A tryptophan at the very end of the target chain marked one side of this site, which extended from there along an exposed strand. The target was a PKD domain-containing protein from Luteitalea sp., possibly just one domain of it. All structures and binding effects described here were computed, and none was measured.

Target sequence: MTWISRHSRSVLAVAVAWSALALPAQRAALARAGDGERPELTLKATPLVAFTPAQIRLAVEVKGGQDDYEAFYCADIEWDWGDETRSELRSDCEPYEQGKSEIKRRYMVTHTYRIGGQYRIVFRLKRGDNVVGSATTTVQIRSGLRDLGSPW

Starting minibinder: QVDVRDVLSDEQLRDFIRWILEQNYEILRENGRMIYYVAVPVRGRRYELRAVLRYEDGEARLKDLSAERLQ

Predicted complex (target, then binder):
């Protein structure tokens, strides 16, 4: 508690008297309660190995943390399929209300691979341009006997 | 931006629409809407298709489909 005296009279005081006030605000922002209970994301693909045409089921679970974790509330969703396709889902929800709003705990989607390859799949939660959460998995797709020539 | 009909034939367009609505039915029923991006090679060029999908009145619907040349 007796450590404050060095800061109030330094050479930084000329231009710093106003700049030093930023440090307390910055530390207060870092201490905000909303950051303490972040949920964890897990992503599973089923099956992990398949022949084309390969329909893969993706499941995301959002475990632990606060039910009202604001960064995850009504977040937009992006799936990057690793095959030059991607899916974006826009969320539309009631305004956030601390202690009452609830985050979504499970996401499910399917994707079909028609060309053999190893694909890295990325799930993203987004708020505007900011990625607020992500999970990844990899699937191994092997060429089947059917040569379709078309991705659909 | 290019006209999707300059990228896909009428038959390819019908097949694409059927396929994308079928593949995304469960997601749409649960989420109400999505945007799907797919890169396709056509005659030595690459295009990105952008499909806007919605679940309305008990069914999946394609609301917009556009194409952009990538190369």
């Amino acid at each position: 508690m007796t450590w404050i005296s060095r800061h109030s009279r330094s050479v930084l005081a000329v231009a710093v008297a106003w700049s030093a006030l930023a440090l307390p605000a910055q530390r207060a922002a870092l201490a905000r309660a909303g950051d303490g209970e972040r949920p964890e994301l897990t992503l599973k693909a089923t099956p992990l190995v398949a022949f084309t045409p390969a329909q893969i089921r993706l499941a995301v679970e959002v475990k632990g943390g606060q039910d009202d974790y604001e960064a995850f509330y009504c977040a937009d969703i992006e799936w990057d399929w690793g095959d030059e396709t991607r899916s974006e889902l826009r969320s539309d929800c009631e305004p956030y209300e601390q202690g009452k709003s609830e985050i979504k705990r499970r996401y499910m989607v399917t994707h079909t691979y028609r060309i053999g390859g190893q694909y890295r799949i990325v799930f993203r939660l987004k708020r505007g341009d900011n990625v607020v959460g992500s999970a990844t998995t990899t699937v191994q797709i092997r060429s089947g006997l059917r040569d379709l020539g078309s991705p659909w | 931006q290019v006209d999707v009909r300059d990228v896909l034939s009428d038959e390819q367009l019908r097949d694409f629409i059927r396929w994308i609505l079928e593949q995304n039915y469960e997601i749409l029923r649960e989420n109400g809407r999505m945007i799907y991006y797919v890169a396709v090679p056509v005659r030595g060029r690459r295009y990105e298709l952008r499909a806007v999908l919605r679940y309305e009145d008990g069914e999946a619907r394609l609301k917009d489909l556009s194409a952009e040349r990538l190369q």

Below, residues numbered above 71 are the target's and the rest are the binder's. The binder's first strand paired with the target strand, with Ile35, Tyr37 and Ala39 making backbone hydrogen bonds to Glu88, Arg86 and Glu84. Its helix rested Phe16 and Trp19 against the terminal Trp152. This design was the initial reference, and each new design was built on and compared with the reference of the moment.

Asn31 to Gly with Val38 to Phe was predicted to bind more weakly, and both mutations were dropped. Glycine gave up the asparagine's contact with target Leu89 and its hydrogen bond to Lys104. Phe38 reached beyond Thr85 to Pro151 and Trp152, but any benefit did not cover the cost of the pair.

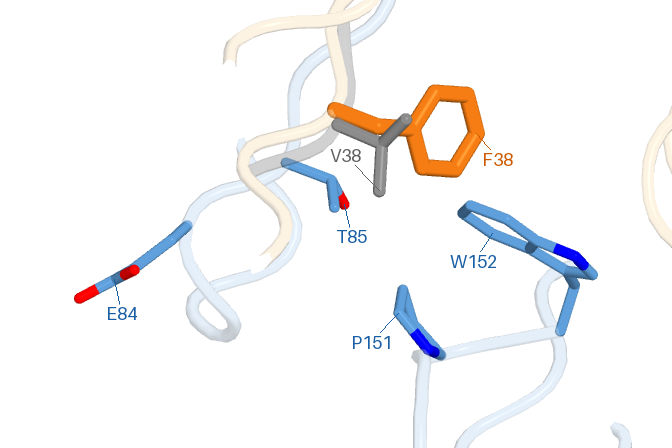
Val38 to Phe near target Glu84, Thr85, Pro151 and Trp152, with the old side chain gray, the new one orange and target residues blue. In every panel, a dashed line is a polar contact in that particular model; the text follows the consensus of the predictions, so the two can differ.

Glu30 to Met with Val38 to Ala came out ahead in the prediction and became the reference. Position 30, on the helix, had little hold on the target in either form. On the strand, Ala38 met Trp152 where valine had met Thr85. The binder shifted, Trp19 gaining contact with Thr85 and a hydrogen bond to the Pro151 backbone, and Glu22 a salt bridge to Arg114, while Tyr36 lost its bond to His111. The smaller side chain may have allowed this resettling, though it was not tested alone.

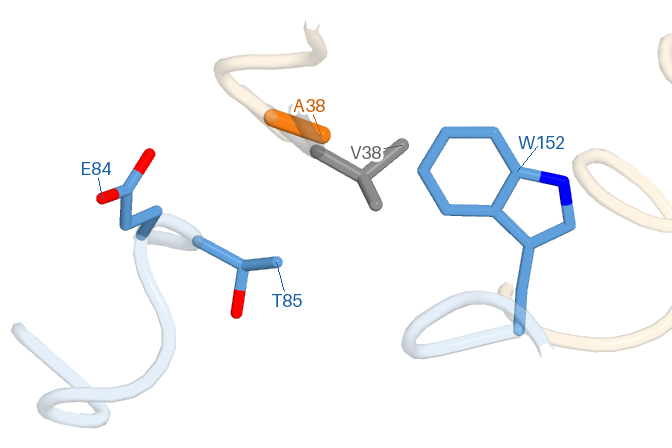
Val38 to Ala near target Glu84, Thr85 and Trp152.

With Ala39 to Arg and Leu49 to Glu, the modelled interaction got far weaker, and the pair was discarded. No reliable placement of the binder emerged. Leu49, on the second strand, had touched target Trp152, so a charge in that nonpolar spot was a plausible cause, but Arg39 could also have contributed.

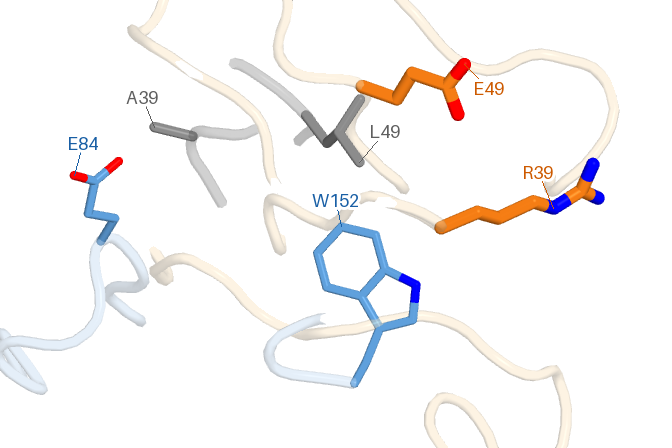
Leu49 to Glu and Ala39 to Arg, laid onto the earlier design's pose, with target Glu84 and Trp152.

Arg33 to Ser with Ala39 to Val was predicted to boost binding and was carried forward. Serine kept the backbone bond to target Arg90 while removing a positive charge from beside it. Valine, whose branched shape suits strands, kept the bond to Glu84 and also leaned against that residue. Asn31 newly engaged Asp92. Either mutation could have supplied the gain.

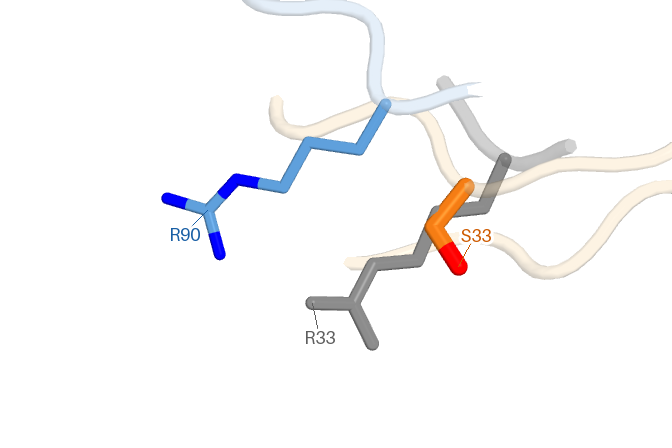
Arg33 to Ser beside target Arg90.

Arg54 to Val was computed to be unfavorable and was not kept. The arginine, on the second strand, had formed a salt bridge with target Asp92, whereas valine made no lasting contact. Asn31 also let go of Asp92, suggesting that the charge pair had steadied this end of the interface.

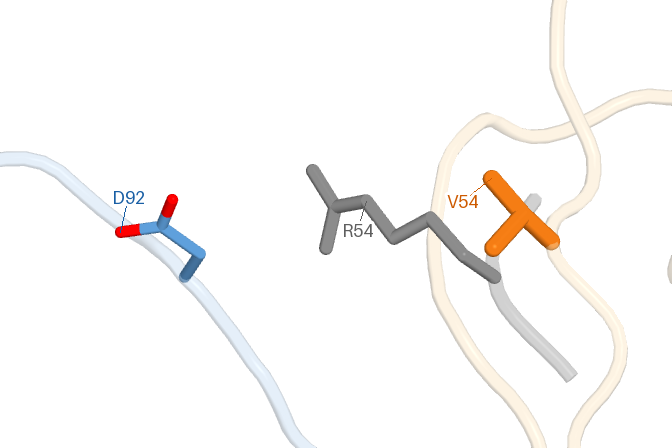
Arg54 to Val near target Asp92.

Phe16 to Ala with Gly32 to Ala came out behind in the prediction, leaving the reference in place. Ala16 still touched target Trp152, but offered much less surface than an aromatic ring. In the loop, Ala32 met Leu89 where glycine had only grazed Arg90, Ser91 and Asp92. The missing ring or a stiffer turn might explain the loss.

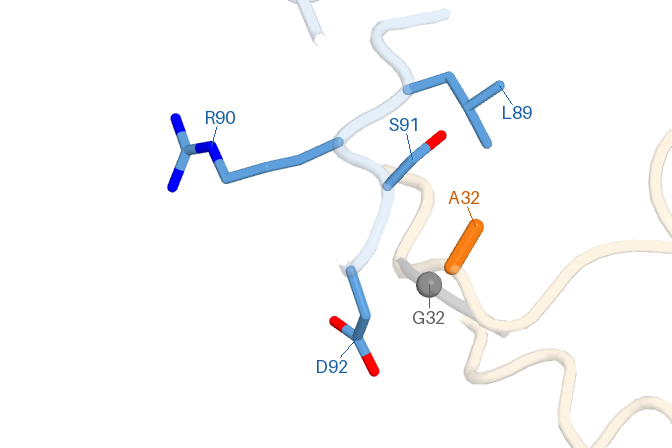
Gly32 to Ala near target Leu89, Arg90, Ser91 and Asp92.

Asn24 to Gln with Met34 to Lys left predicted binding about the same and was not adopted. Position 24 on the helix, previously at the fringe, now hydrogen-bonded to target Thr110. Lys34 lay against Leu89 as methionine had, presumably using its long hydrocarbon stem. The added bonding brought no net gain.

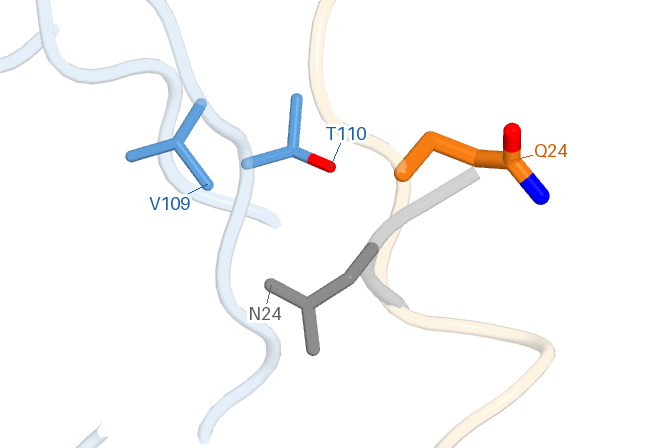
Asn24 to Gln near target Val109 and Thr110.

Arg54 to Tyr was predicted to diminish binding, so arginine stayed. Like valine, tyrosine lost the salt bridge to target Asp92 and found no steady partner. With both a small and a large neutral replacement falling short, the positive charge appeared to be what mattered in this pose.

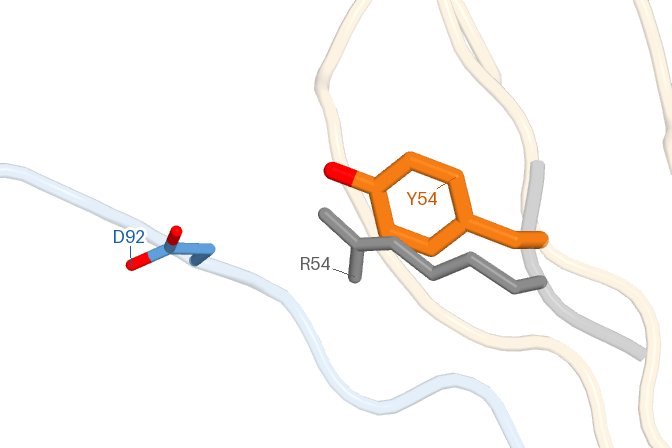
Arg54 to Tyr near target Asp92.

For Ala38 to Asn, the modelled interaction got weaker, and alanine was retained. Asparagine touched target Thr85 in place of Trp152 and made no hydrogen bond to the target. This single mutation suggested that a larger, polar group fitted the spot poorly.

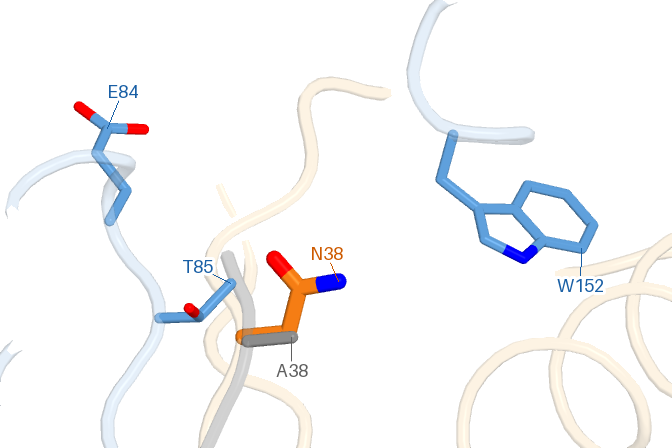
Ala38 to Asn near target Glu84, Thr85 and Trp152.

Asn24 to Trp with Ile35 to Thr came out level in the prediction, and the reference stood. The tryptophan spread over target Trp79, Trp81, Ser87, Leu89 and Val109, while Thr35 preserved the backbone bond to Glu88. Losses at Thr85 and Asp92, by Trp19 and Asn31 respectively, may have offset the broad new contact.

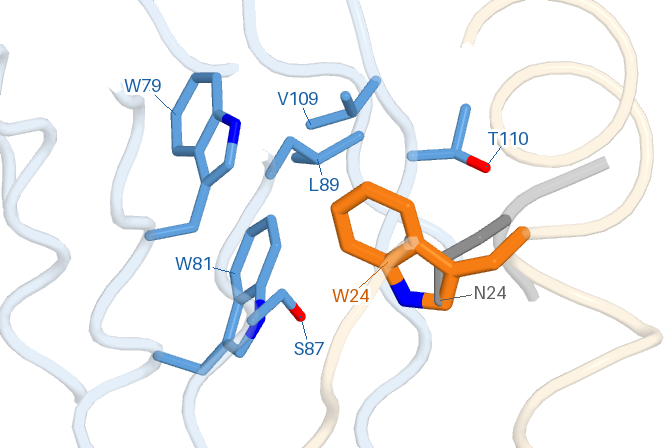
Asn24 to Trp among target Trp79, Trp81, Ser87, Leu89, Val109 and Thr110.

Gln23 to Lys was computed to be roughly neutral and was set aside. The glutamine had only brushed target Thr110 and His111 from the helix, and lysine formed a hydrogen bond to His111. Such a bond may do little more than replace one to water.

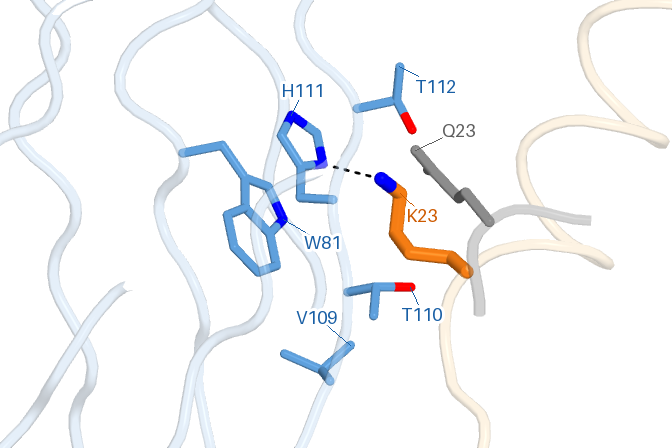
Gln23 to Lys near target Trp81, Val109, Thr110, His111 and Thr112.

Ile27 to Thr with Tyr37 to Met was predicted to bind more tightly, giving a new reference. Both positions kept their partners: Thr27 touched target Leu89, and Met37 bonded to the Arg86 backbone while lying across Arg86 and Glu88. The binder moved, however. Trp19 traded Thr85 for Arg114, Gln23 bonded to His111 and the Thr112 backbone, and Asn31 left Asp92. The gain may have come from this new seating, with neither mutation separable from the other.

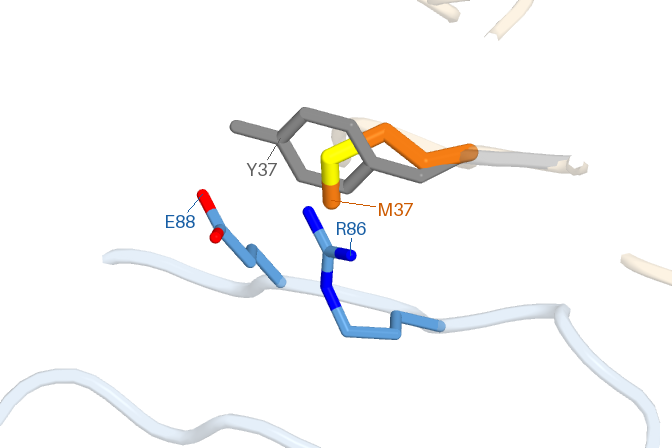
Tyr37 to Met over target Arg86 and Glu88.

Phe16 to Leu with Tyr36 to Glu came out far behind in the prediction and was abandoned. The model could not settle on a dependable complex. Aromatic rings that had met target Trp152 and Thr85 disappeared together, and glutamate may have placed a charge where the paired strands needed a nonpolar surface.

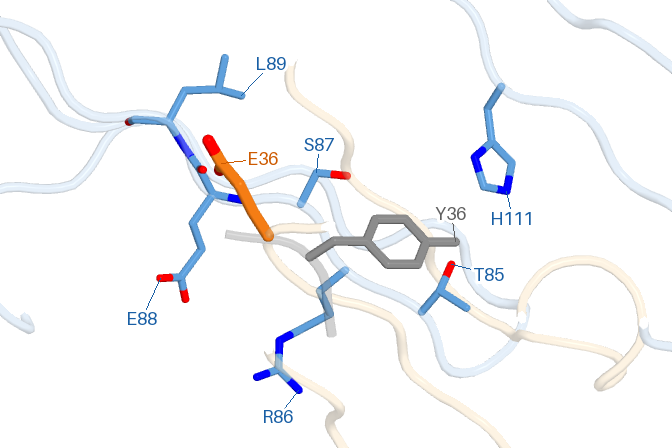
Tyr36 to Glu, laid onto the earlier design's pose, with target Thr85, Arg86, Ser87, Glu88, Leu89 and His111.

Asp15 to Gln with Ala38 to Leu was predicted to bind much more weakly and was rejected. Position 15 stayed marginal to the interface. Leu38 pressed against target Thr85 and Trp152, which alanine had only skimmed in this reference, while Gln23 lost its bonds to His111 and Thr112. Extra bulk may have pushed the helix out of place, consistent with the phenylalanine and asparagine results at position 38.

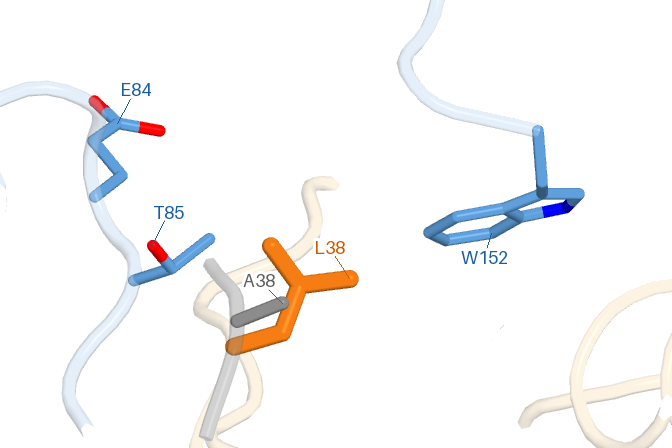
Ala38 to Leu near target Glu84, Thr85 and Trp152.

Tyr36 to Phe was computed to be favorable and entered the reference. The ring stayed against target Thr85, and only the hydroxyl was removed. That group had lost its His111 partner earlier, so deleting it may have avoided burying an unpaired polar atom. Trp19 bonded again to the Pro151 backbone and Glu26 bonded to Thr110, although Trp19 left Arg114 and Thr27 left Leu89.

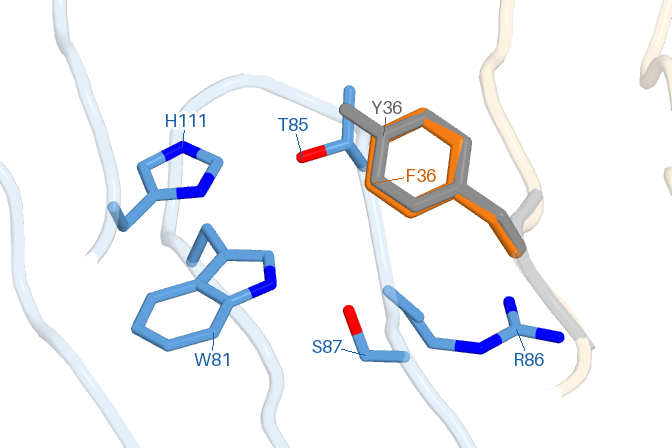
Tyr36 to Phe near target Trp81, Thr85, Arg86, Ser87 and His111.

With Trp19 to Tyr and Asn31 to Tyr, the modelled interaction hardly changed, and neither mutation was kept. Tyr19 lacked the hydrogen bond to target Pro151 but still covered Pro151 and Trp152, and reached Arg114. Tyr31 stayed on Leu89 and added a bond to the Met108 backbone. Gains and losses may have cancelled.

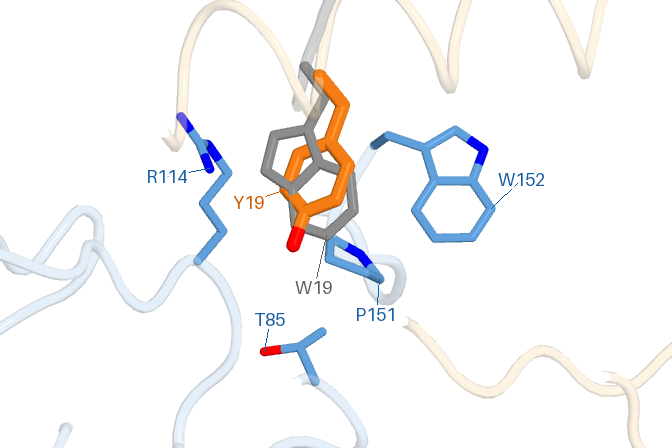
Trp19 to Tyr near target Thr85, Arg114, Pro151 and Trp152.

Asn24 to Phe with Val39 to Tyr was predicted to diminish binding sharply and went no further. Phe24 made only glancing contact, while Tyr39 kept its hold on target Glu84 and added a hydrogen bond to Arg86. The binder shifted, costing the helix its bonds to Pro151 and Thr110. The contacts did not reveal which ring was responsible.

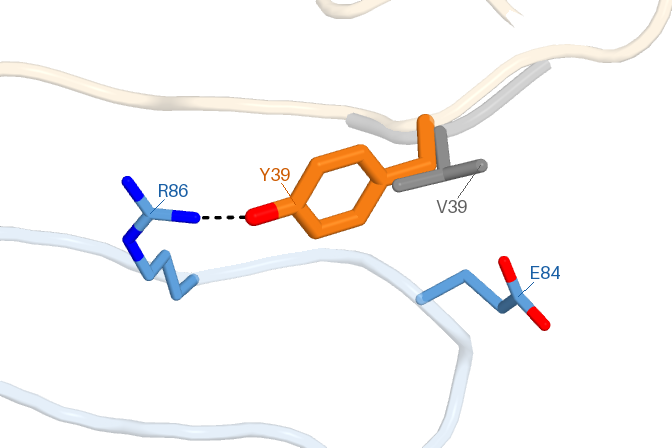
Val39 to Tyr near target Glu84 and Arg86.

Gln23 to Leu with Val39 to Lys was predicted to bind about as tightly as the reference, which was retained. Leucine replaced hydrogen bonds to target His111 and Thr112 with nonpolar contact on the same residues. Lys39 kept the backbone bond to Glu84 but formed no salt bridge with it, a reminder that neighboring opposite charges need not pair.

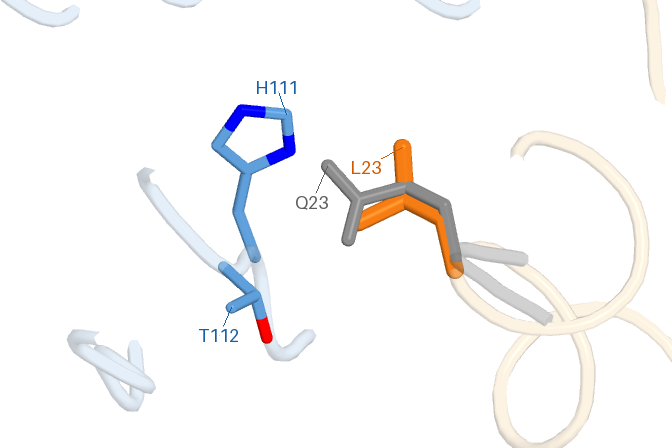
Gln23 to Leu near target His111 and Thr112.

Asp15 to Glu with Ile35 to Leu made no appreciable difference to the prediction and was left out. Glu15 remained peripheral. Leu35 kept the backbone bond to target Glu88 and added side-chain contact, while Trp19 lost its bond to Pro151. As with threonine, the strand pairing survived a different side chain at position 35.

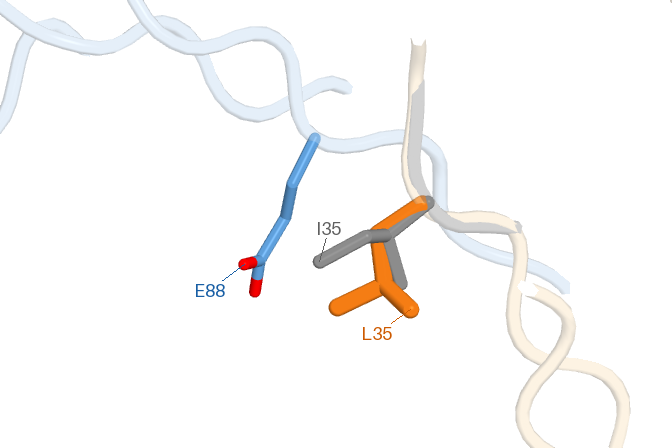
Ile35 to Leu beside target Glu88.

The best design overall was the reference reached with Tyr36 to Phe, which also carried Thr27, Met30, Ser33, Met37, Ala38 and Val39. It was predicted to bind far more tightly than the starting design, with a confidently modelled interface.

Final sequence: QVDVRDVLSDEQLRDFIRWILEQNYETLRMNGSMIFMAVVPVRGRRYELRAVLRYEDGEARLKDLSAERLQ

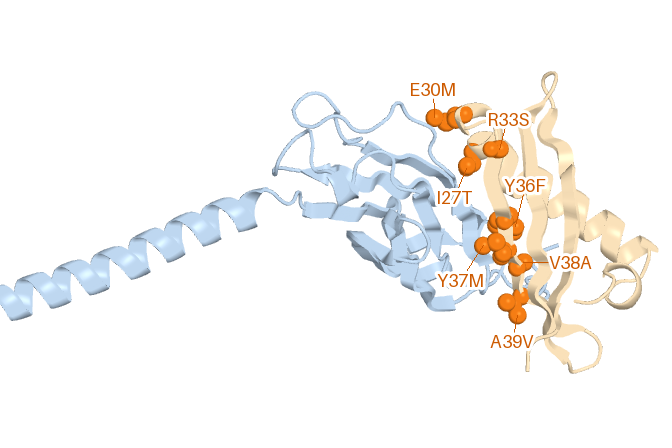
The whole final complex, with the target pale blue, the binder pale orange and side chains that differ from the start shown as orange spheres.

The predictions favored a binder strand that paired through positions 35, 37 and 39 with target Glu88, Arg86 and Glu84, flanked by salt bridges from Arg46 to Glu84 and from Glu48 to Arg86. Along that strand they preferred phenylalanine at 36 against Thr85 and a small alanine at 38. Ser33, Met37 and Val39 each arrived as part of a favorable pair. Around target Pro151 and Trp152, the preferred designs kept aromatic rings at 16 and 19 and nonpolar residues at 40 and 49. The helix also paired Glu22 with Arg114 and met His111 and Thr112 through position 23, where polar and nonpolar side chains both seemed tolerated. Arginine was favored at 54, although its bridge to Asp92 was not among the final contacts. The predictions argued against larger residues at 38 and, less certainly because these came in pairs, against glutamate at 36 or 49, tyrosine at 39, loss of the ring at 16 and a positive charge beside target Arg90.